# A nanobody against an ABM domain-containing protein

Target, an ABM domain-containing protein: MPTTLWRLKVAADKQAEFERLTSQLVRDVAENEPESIFEYRRGVEDPLTYVLFLSFDDEQAFQRYSTADYHTGASGQIMECLAEAPVPDELERF

Starting nanobody, numbered sequentially along its chain: QVQLVESGGGLVQAGGSLRLSCAASGLIFSNYARGWFRQAPGKEREFVAAIWFNGFTYYADSVKGRFTISRDNSKNTQYLQMNSLKPEDTAVYYCAAGPPFGLGFRRSVRYWGQGTQVTVSS

The predicted pose of the binder on its target:
């Protein structure tokens, strides 16, 4: 089961829009891929730092997500809220 | 049906330069990230560089400062300029495309090229 942690740095003037977009994306993923883990957290010490923890049940779930309209549109808008490139860490179950 | 085709690989002496190209055919979502990975014999395919549609770039530590990724959306082509090449850069290089967020760089890749060999002699 593939799992990824994304670290995101949000531009200060885009924080409200980022939270609006990501909150909607979380709802859409939960609706379309209920077996997935798709969660955001905001940094306490640096509230412009966020992490996304995501894990899809299998490759087919990832393929549906990666091409779905709800994701494709939202992911572009979320990228526009970032101050720098997002950074992933690949994770595995132990 | 999407195809990615790499070119520009070859044999080069250490300290030399190569420029890889990757032409894409077919429809790729405009907000997809583009990237390069490489695989040395007996090793796992590893991330090299990524570029997002808005121009953000990210590099593996081992290539930072030596490699530059770029894209030309009008030609549906991405590039990797490799300078100051070292023998440890020897690998098959794969171009890649996938959603801007996903299952990590390697696991975010939706489309892979077939690869181009880069060999750096000492």
């Amino acid at each position: 089961m593939p799992t990824t942690l994304w670290r995101l740095k949000v531009a200060a003037d885009k924080q409200a829009e980022f939270e609006r977009l990501t909150s909607q994306l979380v709802r859409d993923v939960a609706e379309n891929e209920p077996e997935s883990i798709f969660e955001y957290r905001r940094g306490v010490e640096d509230p412009l730092t966020y992490v996304l923890f995501l894990s899809f049940d299998d490759e087919q779930a990832f393929q549906r997500y990666s091409t779905a309209d709800y994701h494709t549109g939202a992911s572009g808008q979320i990228m526009e809220c970032l101050a720098e490139a997002p950074v992933p860490d690949e994770l595995e179950r132990f | 049906q999407v195809q990615l085709v790499e070119s520009g690989g070859g044999l080069v002496q250490a300290g030399g330069s190569l420029r890889l190209s990757c032409a894409a055919s077919g429809l790729i979502f405009s907000n997809y990230a583009r990237g390069w990975f490489r695989q040395a014999p007996g090793k796992e395919r590893e991330f090299v560089a990524a570029i997002w549609f808005n121009g953000f770039t990210y590099y593996a530590d081992s290539v930072k400062g030596r490699f530059t990724i770029s894209r030309d959306n009008s030609k549906n082509t991405q590039y990797l300029q490799m300078n100051s090449l070292k023998p440890e850069d020897t690998a098959v290089y794969y171009c890649a495309a996938g959603p801007p967020f996903g299952l990590g760089f390697r696991r975010s890749v939706r489309y892979w090229g077939q690869g181009t060999q880069v060999t750096v002699s000492s």

All structures and outcomes here were computed, and none was confirmed by experiment.

## CDR1 and CDR3 at the target's helices and N-terminal strand

The predicted affinity conferred by N31D in CDR1 and R107Y in CDR3 exceeded that of the starting nanobody, and this variant became the reference, the design on which new changes were made. N31 had hydrogen-bonded to target S75 and the backbone of T72, whereas D31 lay against target G76 and bonded to its backbone. Y107 touched target P2, as the arginine had. Binder W52, Y58 and P99 also gained contacts with target W6, P88 and F62, respectively. A closer overall fit may explain the gain, but neither change was tested alone.

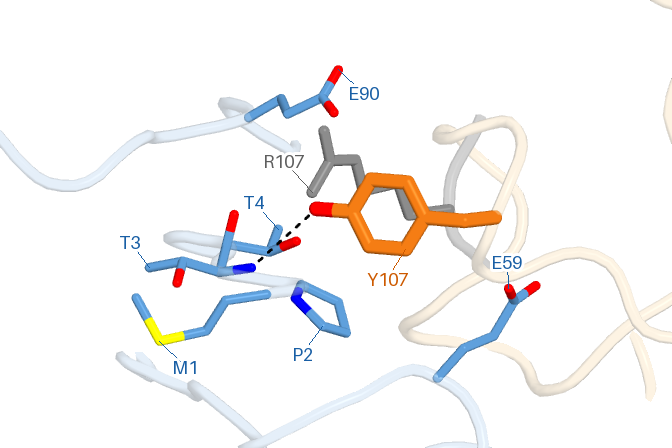
R107Y near target P2, E59 and E90, with the old side chain in gray, the new one in orange and target residues in blue. Each close-up shows one of several predicted models, with close polar atoms joined by dashes; a bond that most other predictions lack is treated as absent in the text.

Predicted affinity for the variant carrying F101L and Y107V, both in CDR3, went down sharply, and the reference was kept. F101 had reached a hydrophobic cluster formed by target W6, L8, I78, M79 and P86. Leucine preserved the backbone hydrogen bond to W6 but fell short of L8 and I78, while V107 exchanged target P2 for E90. Incomplete filling of the cluster was a plausible cost, although losing the tyrosine may also have mattered.

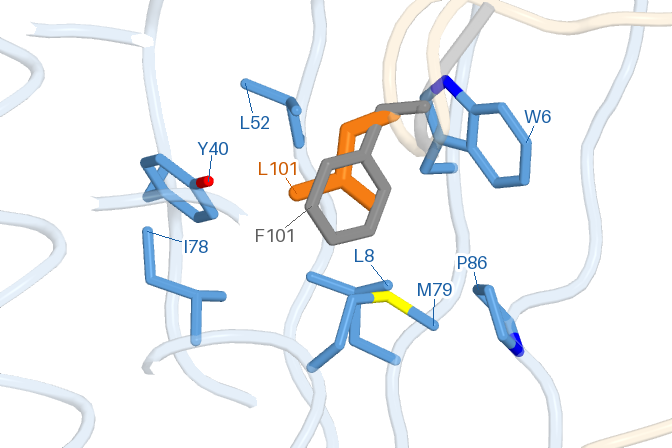
F101L among target W6, L8, I78, M79 and P86.

## The strand at target E90 and the helix at M79

The modeled complex suggested that F29R in CDR1, Y58R in CDR2 and F105S in CDR3 greatly tightened binding, and all three entered the reference. F105 had rested on target T4, P88 and E90; serine instead offered E90 a hydrogen bond, which probably suited the carboxylate better than a nonpolar ring. R29 left target T67 but stayed on T72 and bonded to its backbone. R58 kept target P88 while releasing V87, and binder D31 lost its bond to target G76. As a group, these positions appeared to favor polar side chains over aromatic ones.

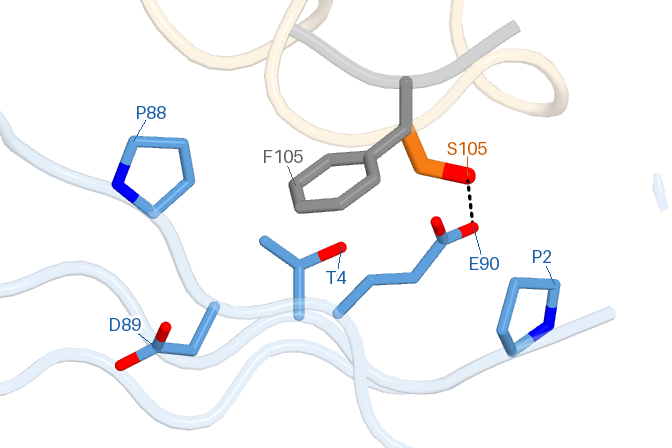
F105S beside target T4, P88 and E90.

After P100T and S105A in CDR3, predicted affinity was much lower, and neither change was kept. P100 had lain against both S75 and M79 of the target helix, but threonine held only M79. Alanine remained beside target E90 with no hydroxyl to bond to it, and binder W52 lost target W6. The missing bond and the loss of proline's restraint on the loop could each have contributed.

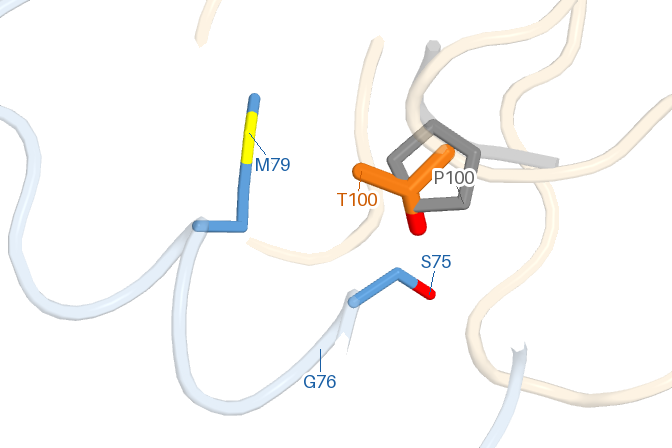
P100T beside target S75, G76 and M79.

With W52Y and F56L in CDR2 and F101Y in CDR3, computed affinity trailed that of the reference by a wide margin. Y52 no longer reached target W6, and L56 kept target A83, E84 and A85 but lost M79 and L82. Y101 gave up target W6, L8 and P86, along with the backbone bond to W6, and settled against S75, I78 and M79. Burying a hydroxyl without a partner is costly, which may explain that shift, though all three changes disturbed hydrophobic contacts.

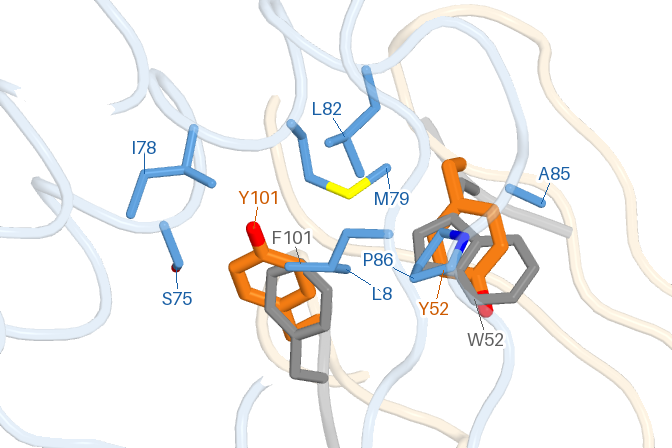
F101Y and W52Y with target L8, I78, M79, A85 and P86.

## The rim of the interface

Predicted affinity for the variant with D31Q in CDR1 and Y107K in CDR3 stayed about the same, so the reference stood. Binder position 31 only grazed the target before and after. K107 retained target P2 and added the acidic E59, and the backbone of binder R106 bonded to target E90. These added contacts brought no evident net benefit.

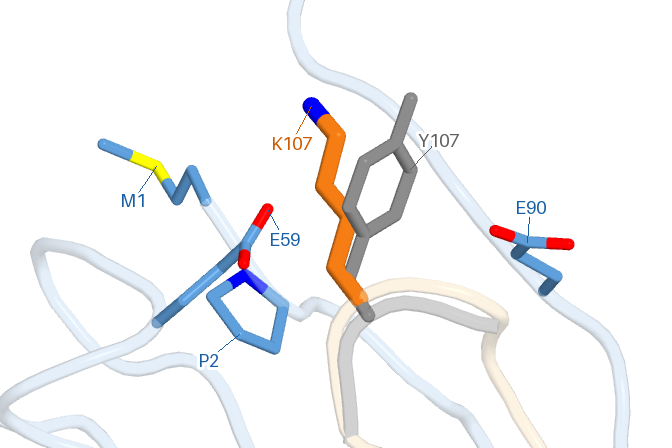
Y107K near target P2, E59 and E90.

Modeling suggested that R58Y in CDR2 and R106G in CDR3 loosened binding greatly relative to the reference. The restored tyrosine regained target V87, but glycine removed the salt bridge from R106 to target E90, and binder S105 lost its hydrogen bond to the same residue. Binder R29 and W52 also lost packing, while F101 and Y107 gained some. Weaker polar pairing around E90 was one possible cause, inseparable here from the return of a ring at position 58.

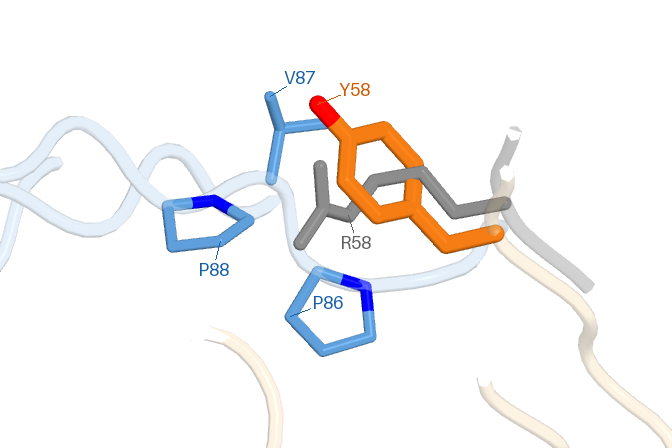
R58Y beside target P86, V87 and P88.

After F53S and F56L in CDR2 and G104S in CDR3, expected affinity was lower than that of the reference. F53 had covered target G76, M79 and E80, whereas serine merely brushed M79, and L56 lost M79 as well. S104 met target W6 and P88 and bonded to E90, but binder S105 and R106 lost their own bonds to E90. New hydrogen bonds from binder R29 and N54 apparently did not make up for these losses.

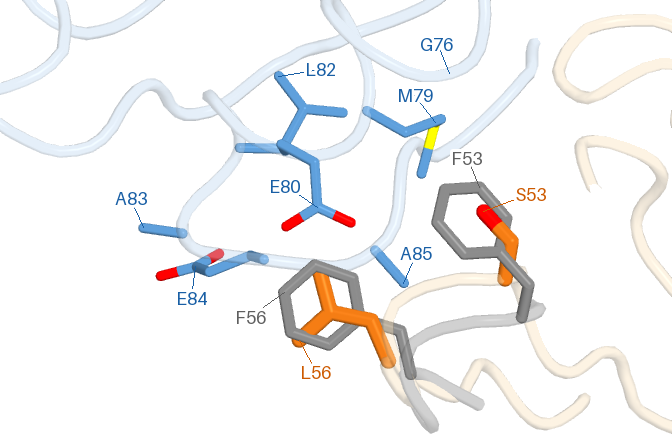
F56L and F53S along target M79, E80, L82 and A85.

The modeled affinity conferred by R29S in CDR1 with S105F and R110A in CDR3 fell far short of the reference. S29 and A110 made no lasting contact where the arginines had engaged target T72 and T67, respectively. F105 spread over target T4, P88, D89 and E90, but its ring could not replace the hydrogen bond to E90. The result fitted a preference for serine there, although the two lost arginines offered another explanation.

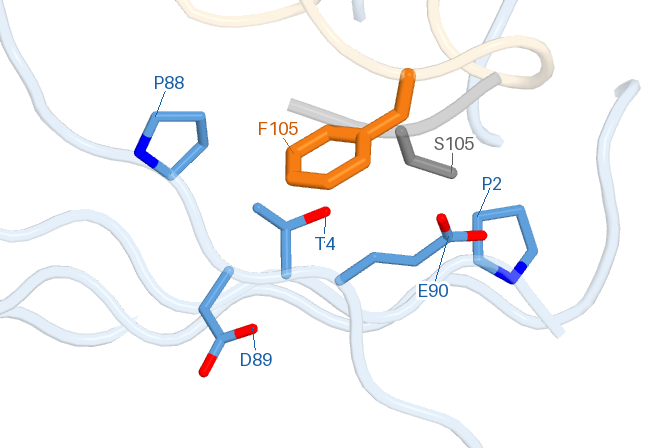
S105F against target T4, P88, D89 and E90.

## Target E80, F62 and the surface beneath CDR3

Predicted affinity for the variant with F53Q in CDR2 and G102S in CDR3 went up, and it became the reference. Glutamine preserved the contact with target M79 and formed hydrogen bonds to E80 and the backbone of G76, where phenylalanine had only packed. Unlike the serine tried earlier, it seemed long enough to serve both the nonpolar and polar parts of this helix. S102 settled against target F62, which glycine had scarcely reached, so either change could have supplied the gain. Binder D31 regained target G76, and the salt bridge from binder R106 to target E90 disappeared, suggesting that it was dispensable.

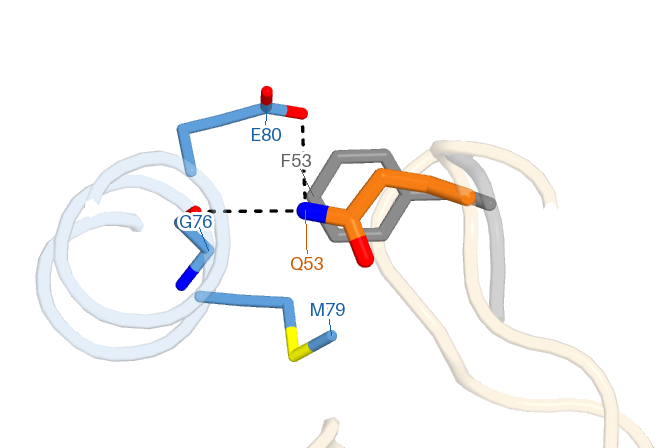
F53Q beside target G76, M79 and E80.

The modeled complex indicated that P100S and Y107W in CDR3 made binding much looser than in the reference. Serine kept proline's contacts with target S75 and M79, and W107 added target E90 and a backbone bond to Q63. The contacts at the changed positions therefore did not explain the drop. Elsewhere, binder W52 lost target W6 and binder S102 lost target F62, perhaps because the loop sat differently.

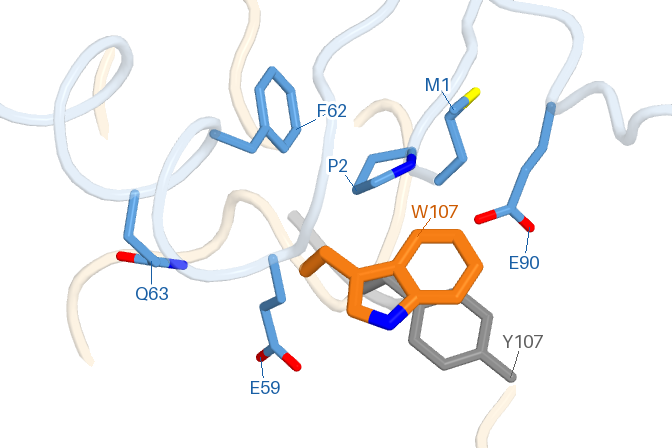
Y107W among target P2, E59, Q63 and E90.

After F101D and G104R in CDR3, computed affinity was far lower, and the reference was retained. D101 hydrogen-bonded to target Y65 and H71 but abandoned L8, I78, L82 and P86. R104 made broad contact, including a hydrogen bond to target T4 and a salt bridge to E90, while binder W52 and S102 lost packing. The new polar bonds probably could not repay the cost of vacating the hydrophobic cluster, and arginine may also have crowded the loop.

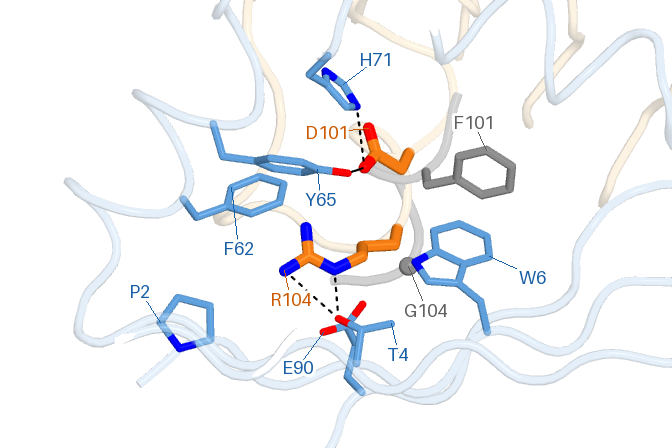
F101D and G104R with target T4, W6, Y65, H71 and E90.

The affinity predicted with G104S, Y107E and R110A, all in CDR3, trailed that of the reference. S104 bonded to target T4 and E90, and binder S105 again lost its bond to E90, as though the two serines competed. E107 kept target P2 but left E59, consistent with repulsion between like charges. A110 lost the arginine's contact with target T67, so each change had a possible cost.

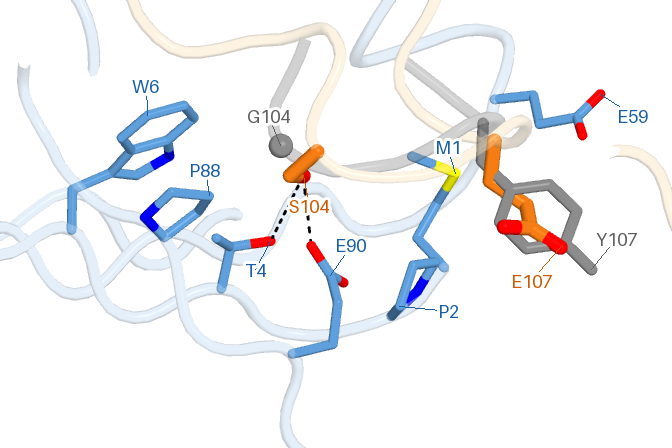
Y107E and G104S near target P2, T4, E59 and E90.

## The loops around target H71 and M79

Predicted affinity for the variant with D31E in CDR1 and P99W in CDR3 went down relative to the reference. E31 only skimmed target G76, on which aspartate had rested. W99 kept target H71 and added S66, but binder S102 and Y107 lost target F62 and E59, respectively. Replacing proline with a bulky ring may have displaced the rest of CDR3.

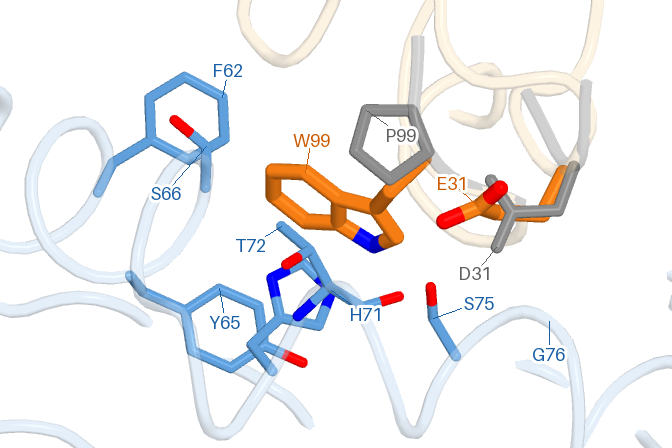
P99W and D31E near target S66, H71, T72 and G76.

In the modeled complex, W52Y in CDR2 and G104N in CDR3 greatly weakened binding compared with the reference. The smaller ring held target M79 and P86 but lost W6 and A85. N104 bonded to target T4 and E90, and binder N54 engaged target M79, yet binder F56 and P100 both withdrew from that methionine. Tryptophan seemed better able to span this surface, and added contacts at position 104 again came with no overall gain.

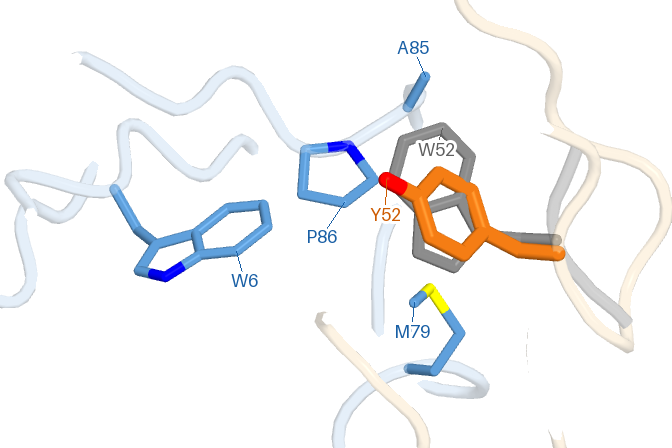
W52Y against target W6, M79, A85 and P86.

After P100R and F101Y in CDR3, predicted affinity was far below that of the reference. The original pair had covered target S75 and M79 and filled the cluster around W6, L8 and I78. The variant could not be placed reliably on the target, so no new contacts could be used to explain the result.

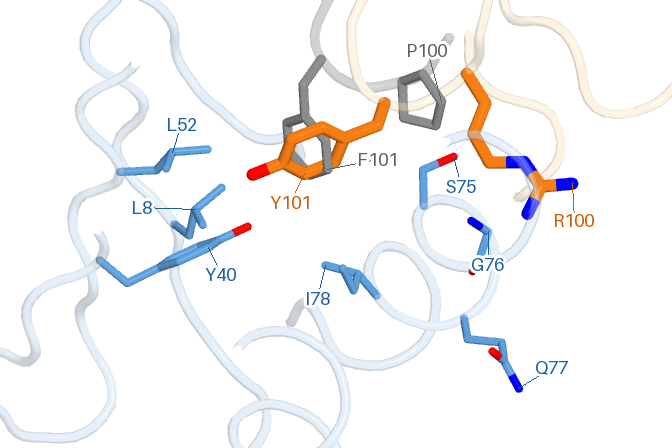
F101Y and P100R with target L8, Y40, S75 and I78.

## The flanks of CDR2 and CDR3

The computed affinity conferred by N54D in CDR2 and V109I in CDR3 lagged far behind that of the reference. N54 had lightly touched target M79 and E80, and aspartate grazed only M79. I109 gained a backbone bond to target Q63, while binder W52 and S102 lost target W6 and F62, respectively. A negative charge near E80 may have been unfavorable, but the modest local changes did not clearly account for so large a drop.

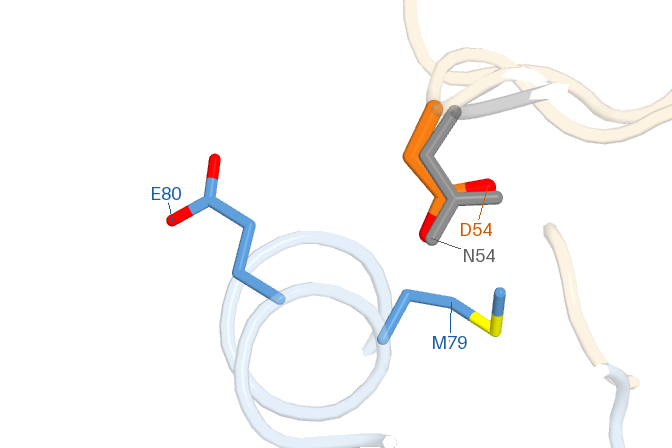
N54D near target M79 and E80.

Predicted affinity for the variant with T57L in CDR2 and Y107N and S108V in CDR3 declined, leaving the reference in place. L57 stayed at the fringe of target A85, and V108 met target F62 as serine had. N107 kept target P2 but lost E59, and binder R110 lost target T67. These losses may have outweighed the new contacts made by binder Y32, P99 and F101.

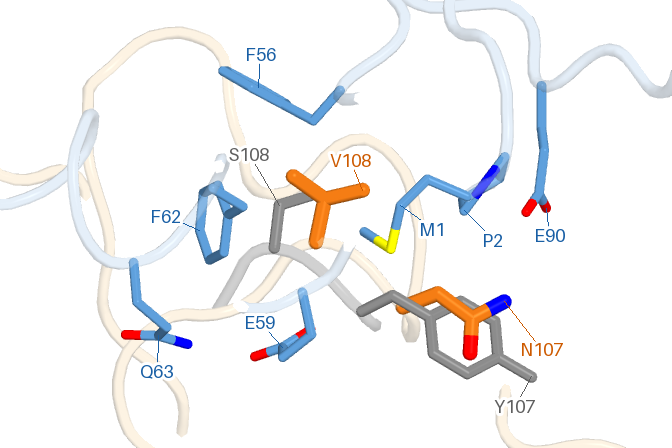
Y107N and S108V near target P2, E59, F62 and Q63.

Modeling suggested that R58F in CDR2 and P99L in CDR3 loosened binding greatly, and neither was adopted. F58 added target V87 to P88, as tyrosine had, while L99 exchanged target H71 for S66. Binder R106 recovered its salt bridge to target E90, but binder W52 and Y107 lost target A85 and E59, respectively. Removal of the arginine's charge or the proline's rigidity could have been responsible.

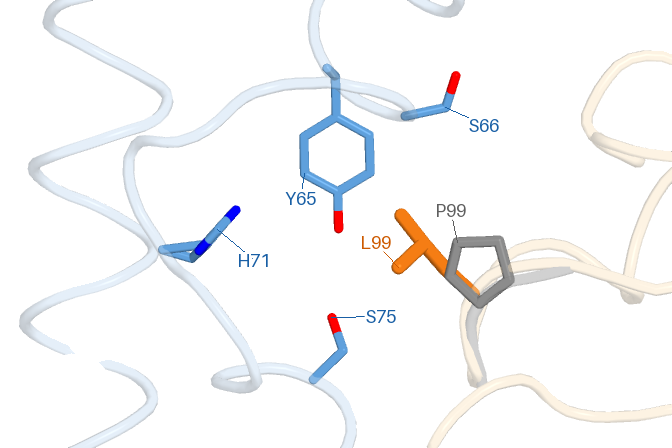
P99L beside target Y65, S66, H71 and S75.

## The whole interface

The best design combined F29R, N31D, F53Q, Y58R, G102S, F105S and R107Y. Its interface was modeled with confidence, and its predicted affinity far exceeded that of the starting nanobody.

Final sequence: QVQLVESGGGLVQAGGSLRLSCAASGLIRSDYARGWFRQAPGKEREFVAAIWQNGFTRYADSVKGRFTISRDNSKNTQYLQMNSLKPEDTAVYYCAAGPPFSLGSRYSVRYWGQGTQVTVSS

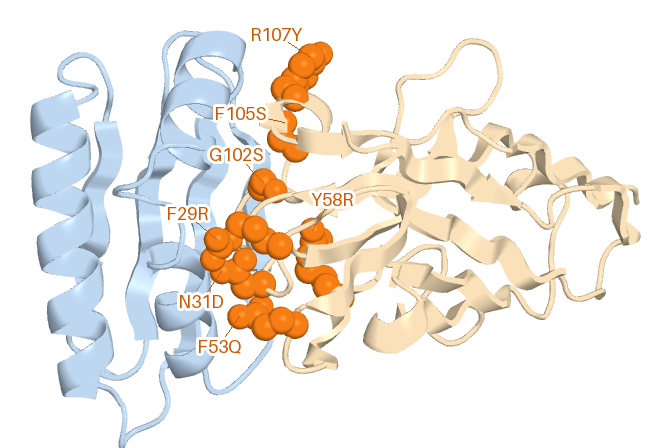
The final complex, with the target in pale blue, the binder in pale orange and side chains that differ from the start as orange spheres.

The predictions favored a binder with an aromatic center: F101 in the target cluster of W6, L8, I78, L82 and P86, W52 spanning target W6 to A85, and F56 over target M79 and the loop beyond it. They also favored prolines at binder positions 99 and 100, probably to hold CDR3 in shape, and glycine at 104. Around this center they preferred polar side chains, with Q53 bonding to target G76 and E80, S105 bonding to target E90, S102 against target F62, and R29 and R58 beside target T72 and P88. Binder positions 31 and 107 allowed some latitude, accepting glutamine and lysine together in place of aspartate and tyrosine.

Because changes always came in groups, each of these preferences remained an inference. Within that limit, the predictions argued against shrinking the central aromatics or making them more polar, replacing the prolines, adding a side chain at 104, returning rings to 58 or 105, and placing acidic residues beside target E59 or E80. Extra contacts at the rim did not rescue predicted affinity when the hydrophobic center lost its fit.